Target, a bacterial peptidyl-prolyl cis-trans isomerase: MPIGANKVVTLNFTLKDEQGNILDTTENAQPFSYISGQEQILPKLEEEVDSMIIGGKKHISIPAAEAYGEYNEEVVQVVGRENFPQDFLLEVGMQYIASAPDGTKMPFTITNVEGDDITIDFNHPLAGKDLEFDVELLDVRDASPEELAHGHVHGPDGHHHH

Starting minibinder: QILFRSENAEEIEVSDELEKLMRRIIRIFEDGSDDSAKIFRAYLRFLQRNPSLYPFRRFFFLFNDDEEEERRR

The two are predicted to dock like this:
Amino acid sequence: MPIGANKVVTLNFTLKDEQGNILDTTENAQPFSYISGQEQILPKLEEEVDSMIIGGKKHISIPAAEAYGEYNEEVVQVVGRENFPQDFLLEVGMQYIASAPDGTKMPFTITNVEGDDITIDFNHPLAGKDLEFDVELLDVRDASPEELAHGHVHGPDGHHHH
Amino acid sequence: QILFRSENAEEIEVSDELEKLMRRIIRIFEDGSDDSAKIFRAYLRFLQRNPSLYPFRRFFFLFNDDEEEERRR
Repeated sequence: MPIGANKVVTLNFTLKDEQGNILDTTENAQPFSYISGQEQILPKLEEEVDSMIIGGKKHISIPAAEAYGEYNEEVVQVVGRENFPQDFLLEVGMQYIASAPDGTKMPFTITNVEGDDITIDFNHPLAGKDLEFDVELLDVRDASPEELAHGHVHGPDGHHHH
Repeated sequence: QILFRSENAEEIEVSDELEKLMRRIIRIFEDGSDDSAKIFRAYLRFLQRNPSLYPFRRFFFLFNDDEEEERRR
């Protein structure tokens, strides 16, 4: 009785860290939808949702190692300002995508700026966090051929939802 | 603090120094546990398929006071 692949799955959720701080929620917002079997959400979360039935509620705990990984200090690096174009804003909290000539792309966050020393952090923003989801499964339907071809959910009237 | 991603995050053409750093960072992630390496490869694959987006949809809202970010899931 699993949901299976190529379904549009619609759910409500509240995501908290292990300290109870809310990181994300659908409360007072629209429900969240994704296409199953397309690697659109955390693999462990999708595994846990796959066994749910419509109308069901589930609390799902995902340790950091099975979520966005443990926080790794080795991928926090100090680089010189000369590695950045002069017109780039270099402030704590800015996020950029580093693009290598071979097409490799890696996002990073600037976490410190001291003169010419810029600290960049390649960790996922939720690295090191054990995640707690409260999930309510609202609906499951077949994805349309167009949704599968584009890889994103269309609304009931065919408009894209983000 | 977790920051909301931009739909059009700016790309930086990397210097030779930063490219070498990126190679080292990739090796660090790939030398992690099997689960960490798998998650990292999925993250990079998602980013390459969706270059204008971070993979942090809907799960990265830090504060509940900004309702506009929820509508972008």

Nothing here was measured in the lab; all structures and binding effects are computational predictions.

## Design 1: Arg24 and Asn64

Editing binder Arg24 to Gln and Asn64 to Gly left expected binding about the same, so neither edit was kept. Position 24, in the first helix, lost its hydrogen bond to target Gln77, suggesting that bond was dispensable. Loop position 64 had no lasting contact either way.

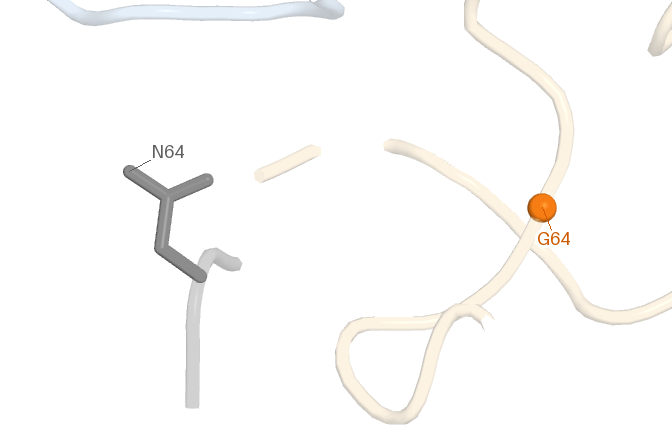
Asn64 to Gly, with the old side chain gray and the new orange; target residues, blue in close-ups, are too distant to appear. These views use one predicted model apiece and draw its polar contacts as dashes; the text counts only contacts that most of the models share.

## Design 2: Leu18 and Arg58

With Leu18 to Tyr and Arg58 to Phe, the binder was expected to be weaker. Leu18, in the first helix, had grazed target Asn83 and Ile120, while loop residue Arg58 lay against target Phe32. The variant could not be placed reliably, leaving the cause unclear.

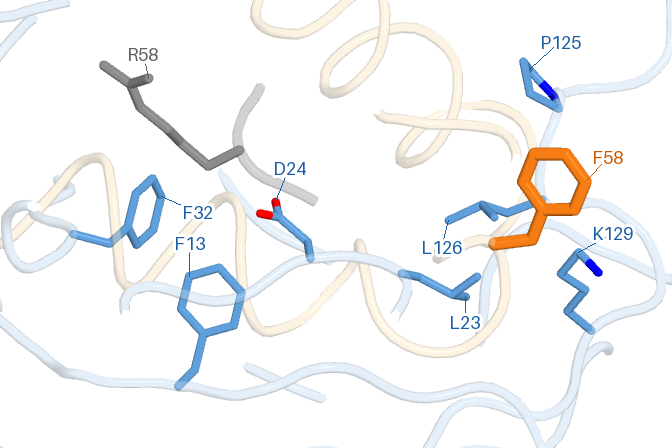
Arg58 to Phe, overlaid on the earlier pose near target Phe13, Asp24 and Phe32.

## Design 3: Glu10, Asp34, Ser36 and Phe61

Glu10 to Pro, Asp34 to Glu, Ser36 to Gly and Phe61 to Leu gave a predicted stronger binder, and all were carried forward. Pro10 preserved contacts with target Phe88 and Tyr96 and a backbone hydrogen bond to Ile97; its ring may stiffen the loop entering the binder's strand. In another loop, Leu61 gained a hydrophobic contact with target Phe32. Positions 34 and 36, in the second helix, never engaged the target steadily.

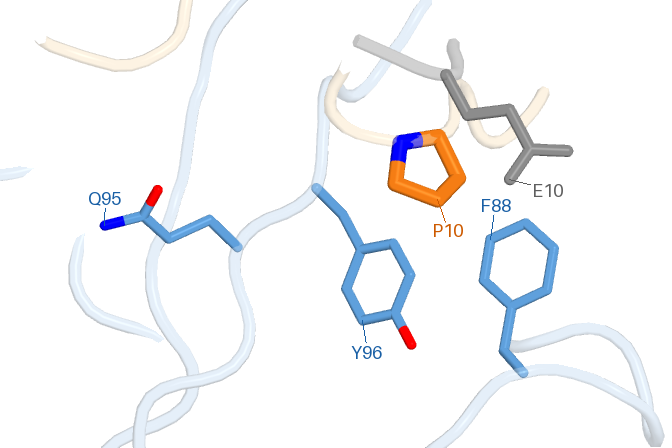
Glu10 to Pro beside target Phe88, Gln95 and Tyr96.

## Design 4: Gln1 and Leu18

Gln1 to Tyr with Leu18 to Thr was expected to bind far more weakly than the best design so far. Terminal Gln1 had only brushed target Ile22, whereas Leu18 rested on target Val79 and Asn83. A small, polar threonine might cover that patch poorly, though the new pose was too uncertain to tell.

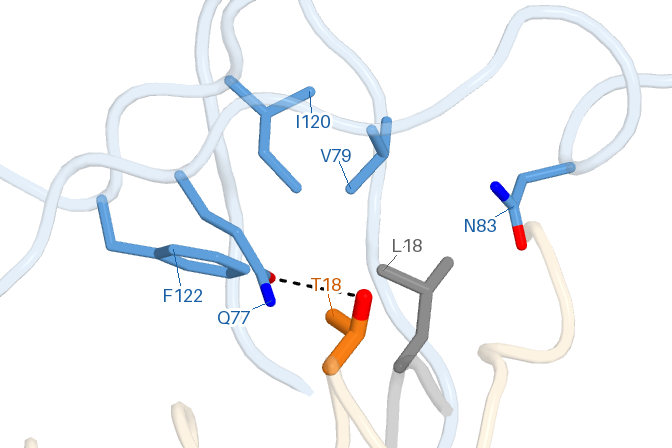
Leu18 to Thr near target Val79, Asn83 and Ile120.

## Design 5: Pro10, Glu11 and Phe60

A weaker binder was predicted for Pro10 to Ala, Glu11 to Asp and Phe60 to Gln. Strand residue Glu11 had formed a salt bridge with target Lys105, and loop residue Phe60 had nestled among target Phe13, Phe32, Ile41, Leu42, Leu45 and Phe133. Polar glutamine probably suits that greasy pocket poorly, but no dependable pose emerged.

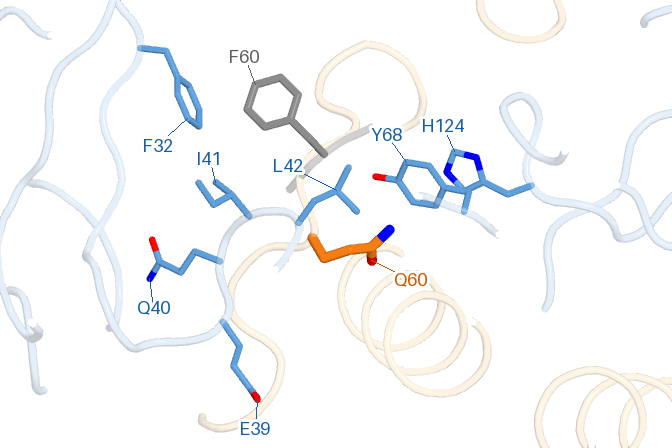
Phe60 to Gln, overlaid on the earlier pose near target Phe32, Ile41 and Leu42.

## Design 6: Gln1 and Tyr43

Changing Gln1 to Leu and Tyr43 to Glu was expected to make a stronger binder, which became the best design so far. Leu1 only skimmed target Asp17 and Lys129. In the second helix, Glu43 stayed against target His124 but lost tyrosine's contact with Pro107. Binder Ser15 and Glu17 gained packing against target Asn83, so the benefit may have been indirect.

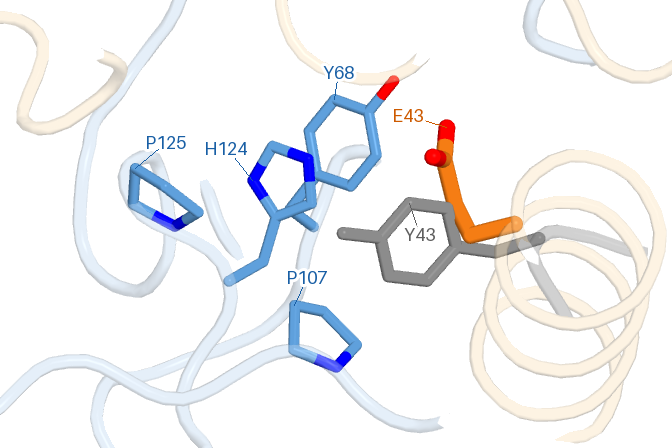
Tyr43 to Glu near target Pro107 and His124.

## Design 7: Phe59 and Glu67

Predicted binding fell sharply with Phe59 to Trp and Glu67 to Lys. Loop residue Phe59 had touched target His124 and Leu126, its backbone hydrogen bonding to Tyr68. Tryptophan retained only the His124 contact and the binder shifted, perhaps because the larger ring fitted poorly. Position 67, in the fourth helix, also let go of target His152.

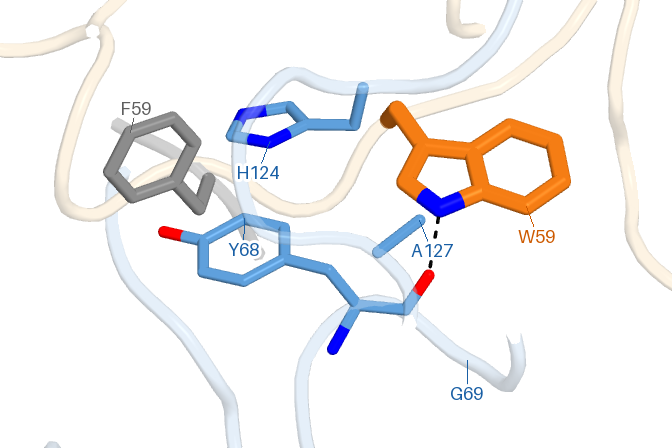
Phe59 to Trp, overlaid on the new pose near target Tyr68 and His124.

## Design 8: Leu3 and Leu18

Leu3 to Thr and Leu18 to Tyr were expected to give a far weaker binder. Loop position 3 made no stable contact either way. Tyr18 packed against target Val79 and hydrogen bonded to Asn83, but binder Ser15 lost a hydrogen bond and packing there. The bulky ring may have disrupted a better arrangement.

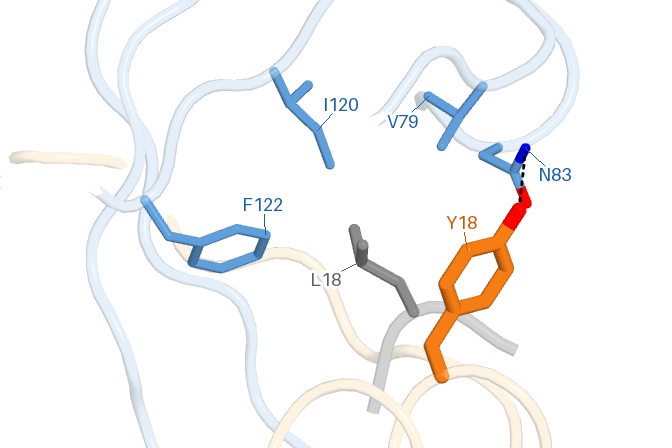
Leu18 to Tyr among target Val79, Asn83, Ile120 and Phe122.

## Design 9: Glu11, Leu47 and Phe63

Together, Glu11 to Ile, Leu47 to Val and Phe63 to Ile strengthened predicted binding and were kept. Ile11 stayed on target Ile97 without the salt bridge to Lys105; its branched side chain may favor the strand shape. In the second helix, the smaller Val47 lost target Met106, while neighboring binder Gln48 gained a hydrogen bond to the target's Lys105 backbone. Loop position 63 still met target Gln40. No single edit could be credited.

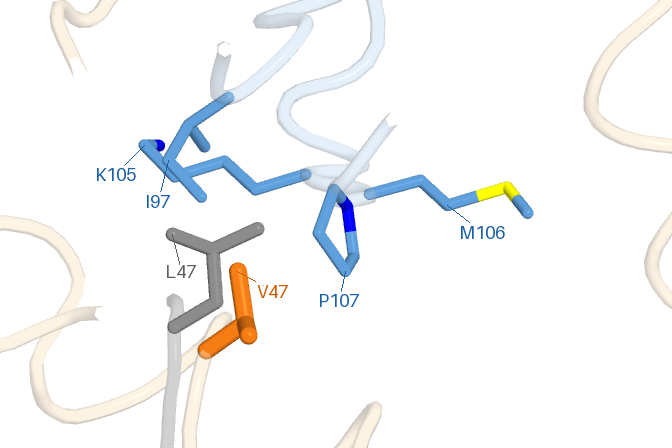
Leu47 to Val near target Ile97, Lys105, Met106 and Pro107.

## Design 10: Ile12, Ser15 and Phe60

The combination of Ile12 to Val, Ser15 to Tyr and Phe60 to Leu was expected to be a weaker binder. Val12 preserved the strand's backbone bonds to target Ile97 and Ser99. Loop position 15 traded hydrogen bonds with target Asn83 for contact with Pro101, and Leu60 hardly reached the pocket that phenylalanine had occupied. Either loss could have mattered.

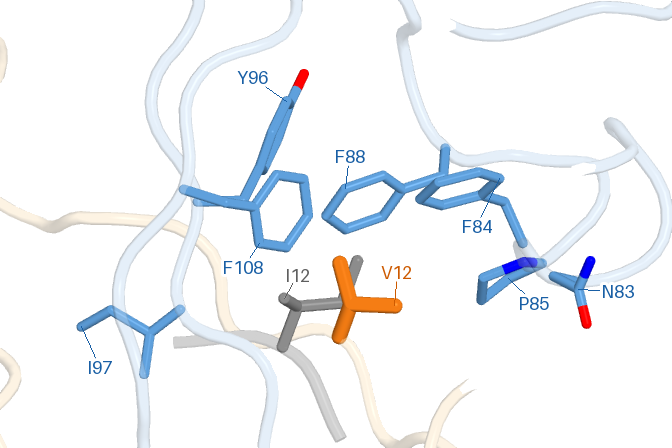
Ile12 to Val near target Phe84, Phe88 and Tyr96.

## Design 11: Phe60 and Leu61

Phe60 to Leu, paired with Leu61 to Arg, also weakened predicted binding. Position 60 lost its pocket contacts and its backbone hydrogen bonds to target Leu42 and Tyr68, and position 61 came off target Phe32. This hydrophobic patch seems ill suited to a smaller anchor beside a charged residue.

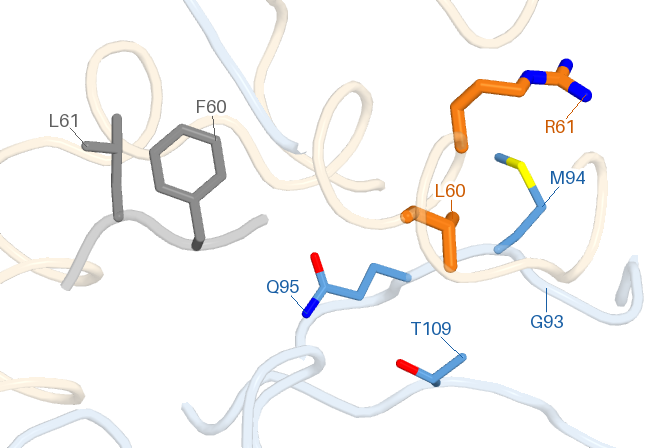
Phe60 to Leu and Leu61 to Arg, overlaid on the new pose near target Met94 and Gln95.

## Design 12: Ile26 and Glu69

Ile26 to Tyr and Glu69 to Leu made little difference to expected binding and were dropped. In the first helix, tyrosine touched target Met106 more lightly than isoleucine had. Position 69, in the fourth helix, found no regular partner as either residue.

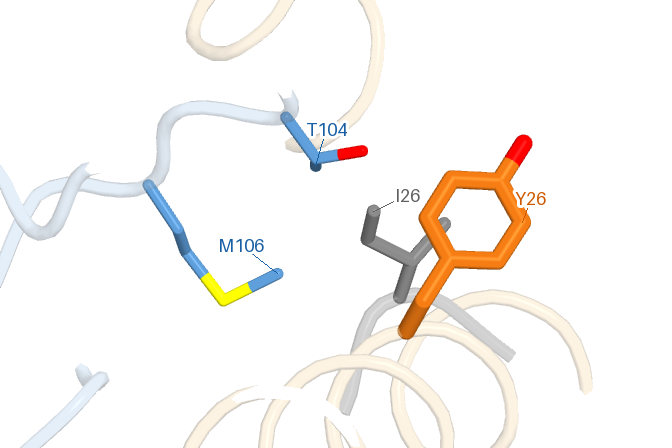
Ile26 to Tyr beside target Thr104 and Met106.

## Design 13: Ile11 and Ile12

Editing Ile11 to Leu and Ile12 to Val was expected to produce a much weaker binder. The contacts hardly explain so large a drop: Leu11 added target Lys105, and Val12 kept its backbone bonds while exchanging target Pro85 for Phe84. Leucine's lower strand preference or valine's smaller size may have contributed.

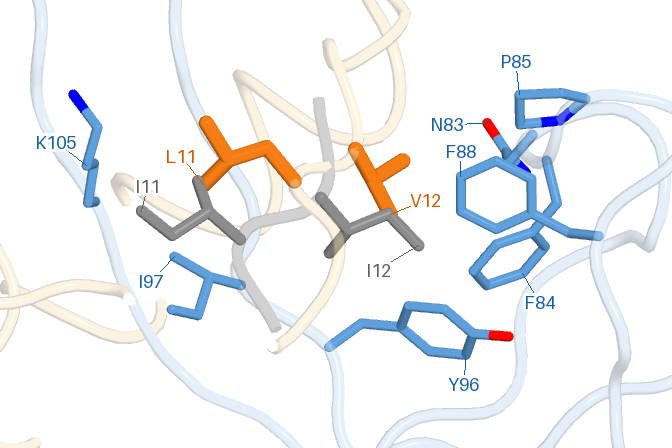
Ile11 to Leu and Ile12 to Val near target Phe88, Tyr96, Ile97 and Lys105.

## Design 14: Asp16 and Ile63

With Asp16 to Met and Ile63 to Thr, predicted binding was essentially unchanged, and the best design so far stood. Met16, in the first helix, settled against target Pro101, while Thr63 lost target Gln40. These changes may have cancelled out, or both may have been minor.

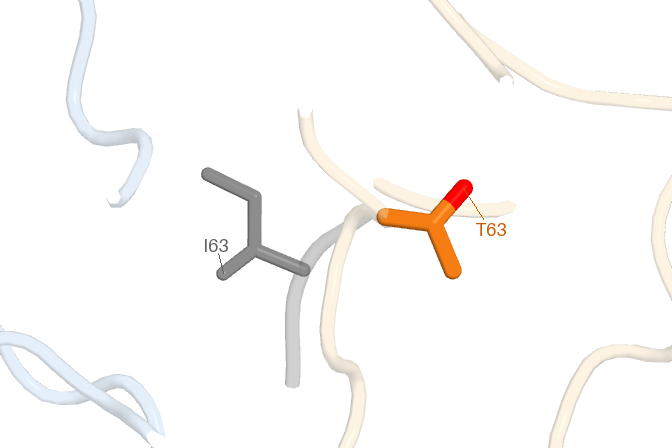
Ile63 to Thr, with no target residue near enough to draw.

## Design 15: Leu1, Phe4, Leu62 and Ile63

A weaker binder was expected from Leu1 to Ala, Phe4 to Leu, Leu62 to Ala and Ile63 to His. Positions 1 and 4 had little contact throughout. Loop residue Ala62 kept its backbone bond to target Gln40 but shed leucine's packing along Glu39 to Leu42, plausibly because a methyl group is too short. Binder His63 also left target Gln40.

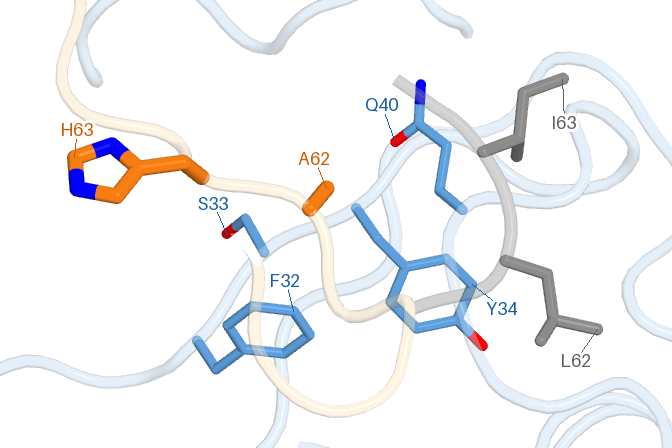
Leu62 to Ala and Ile63 to His, overlaid on the new pose near target Phe32 and Gln40.

## Design 16: Arg24 and Asp66

Arg24 to Leu and Asp66 to Leu were predicted to weaken binding greatly. Arg24 had merely grazed target Gln77, and Asp66, in the fourth helix, had no persistent partner, so direct contacts offer little explanation. The binder shifted, possibly unsettled by swapping charged side chains for greasy ones.

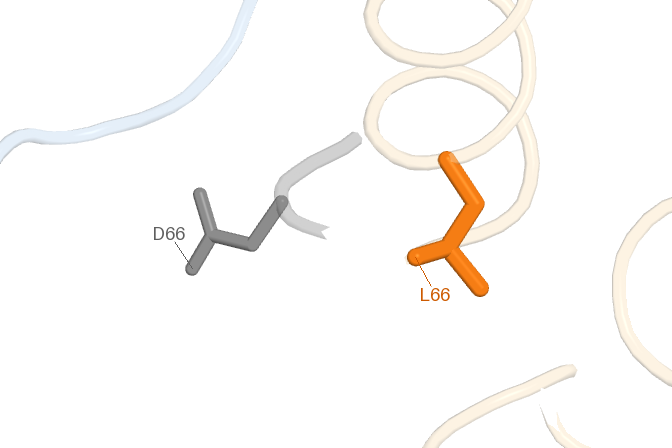
Asp66 to Leu, with no target residue within drawing distance.

## Design 17: Arg5, Ile12, Glu19 and Tyr54

The design carrying Arg5 to Leu, Ile12 to Leu, Glu19 to Phe and Tyr54 to Met was expected to be a weaker binder. Leu12 exchanged target Pro85 and Tyr96 for Phe84 and Phe108. Met54, in the third helix, lost tyrosine's hydrogen bond to target Gln95 and its contacts with Ile97 and Pro107. Phe19 lost a hydrogen bond to target Asp102, and loop position 5 stayed unengaged. The pose also moved, obscuring individual effects.

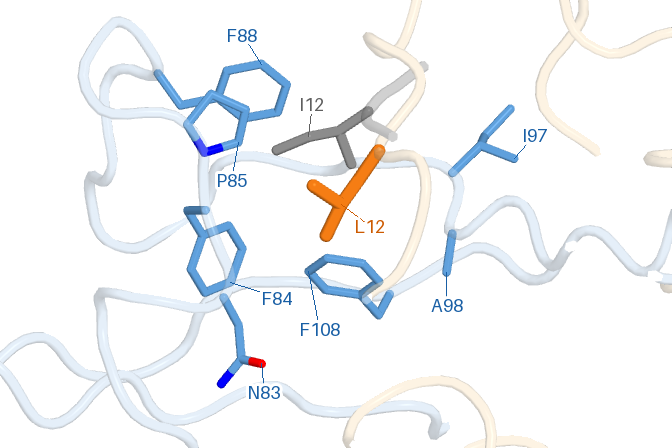
Ile12 to Leu near target Phe84, Phe88 and Phe108.

## Design 18: Pro10 and Ile63

Expected binding declined with Pro10 to Glu and Ile63 to Asp. Glu10 kept the backbone bond to target Ile97 but lost Met94, and Asp63 lost target Gln40. Since Thr63 had shed that same contact without a net penalty, losing proline or adding negative charge seems the likelier cause.

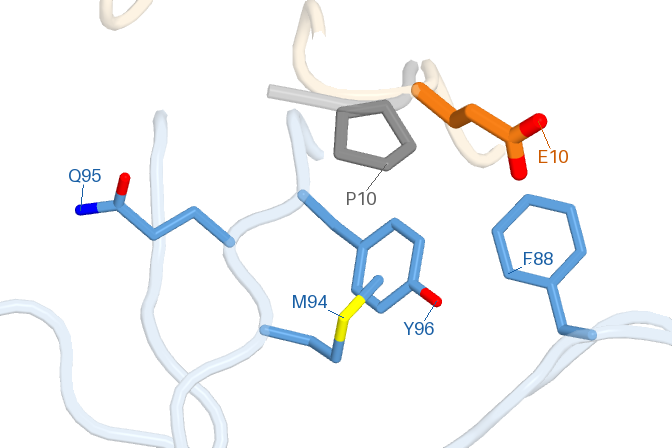
Pro10 to Glu near target Phe88, Met94 and Tyr96.

## Design 19: Ala9 and Glu19

Ala9 to Val and Glu19 to Gly were expected to make a stronger binder, and both were kept. Loop residue Val9 met the same target residues, Gln95, Tyr96 and Ile97, with a larger hydrophobic side chain. In the first helix, Gly19 gave up packing and a hydrogen bond but removed a negative charge near target Asp102. Better coverage, less repulsion or both may explain the gain.

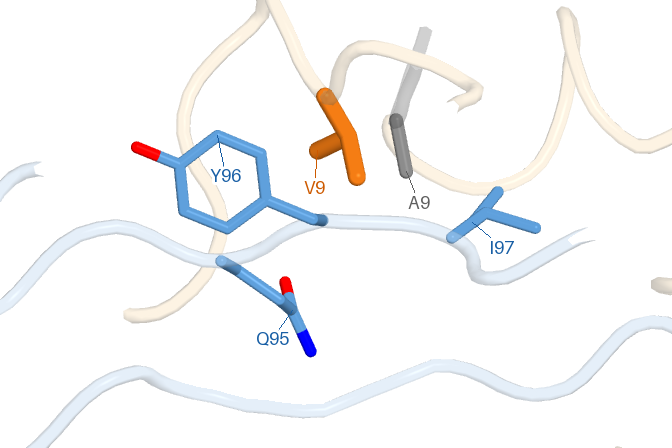
Ala9 to Val beside target Gln95, Tyr96 and Ile97.

## What the predictions favor

Design 19, which inherited the edits of designs 3, 6 and 9, was the best overall. It had a confidently modelled interface and was expected to be a far stronger binder than the start.

Final sequence: LILFRSENVPIIEVSDELGKLMRRIIRIFEDGSEDGAKIFRAELRFVQRNPSLYPFRRFFLLINDDEEEERRR

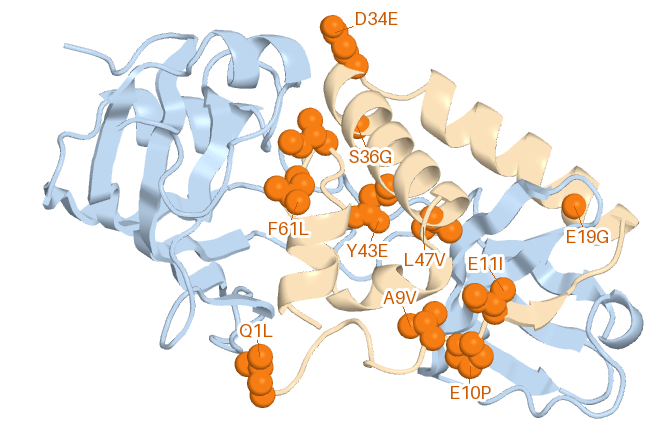
The final complex, with the target pale blue, the binder pale orange and side chains that differ from the start as orange spheres.

Because edits always came in groups, preferences at single positions are inferences. The predictions favor a binder strand paired with the backbone of target Ile97 and Ser99, with proline at binder position 10 and branched hydrophobic residues around it, particularly Ile12. Small, polar Ser15 and medium-sized Leu18 suit the surface around target Asn83, while hydrophobic binder residues Met22, Ile25 and Phe29 cover target Met106 and Phe122.

They also favor a hydrophobic binder loop, with Phe59 against target His124 and Leu126, Phe60 in the aromatic-lined pocket, and leucines at 61 and 62. They argue against shrinking binder positions 60 or 62, enlarging 15, 18 or 59, and, more tentatively, placing negative charge beside target Asp102 or making peripheral charged positions 24 and 66 greasy.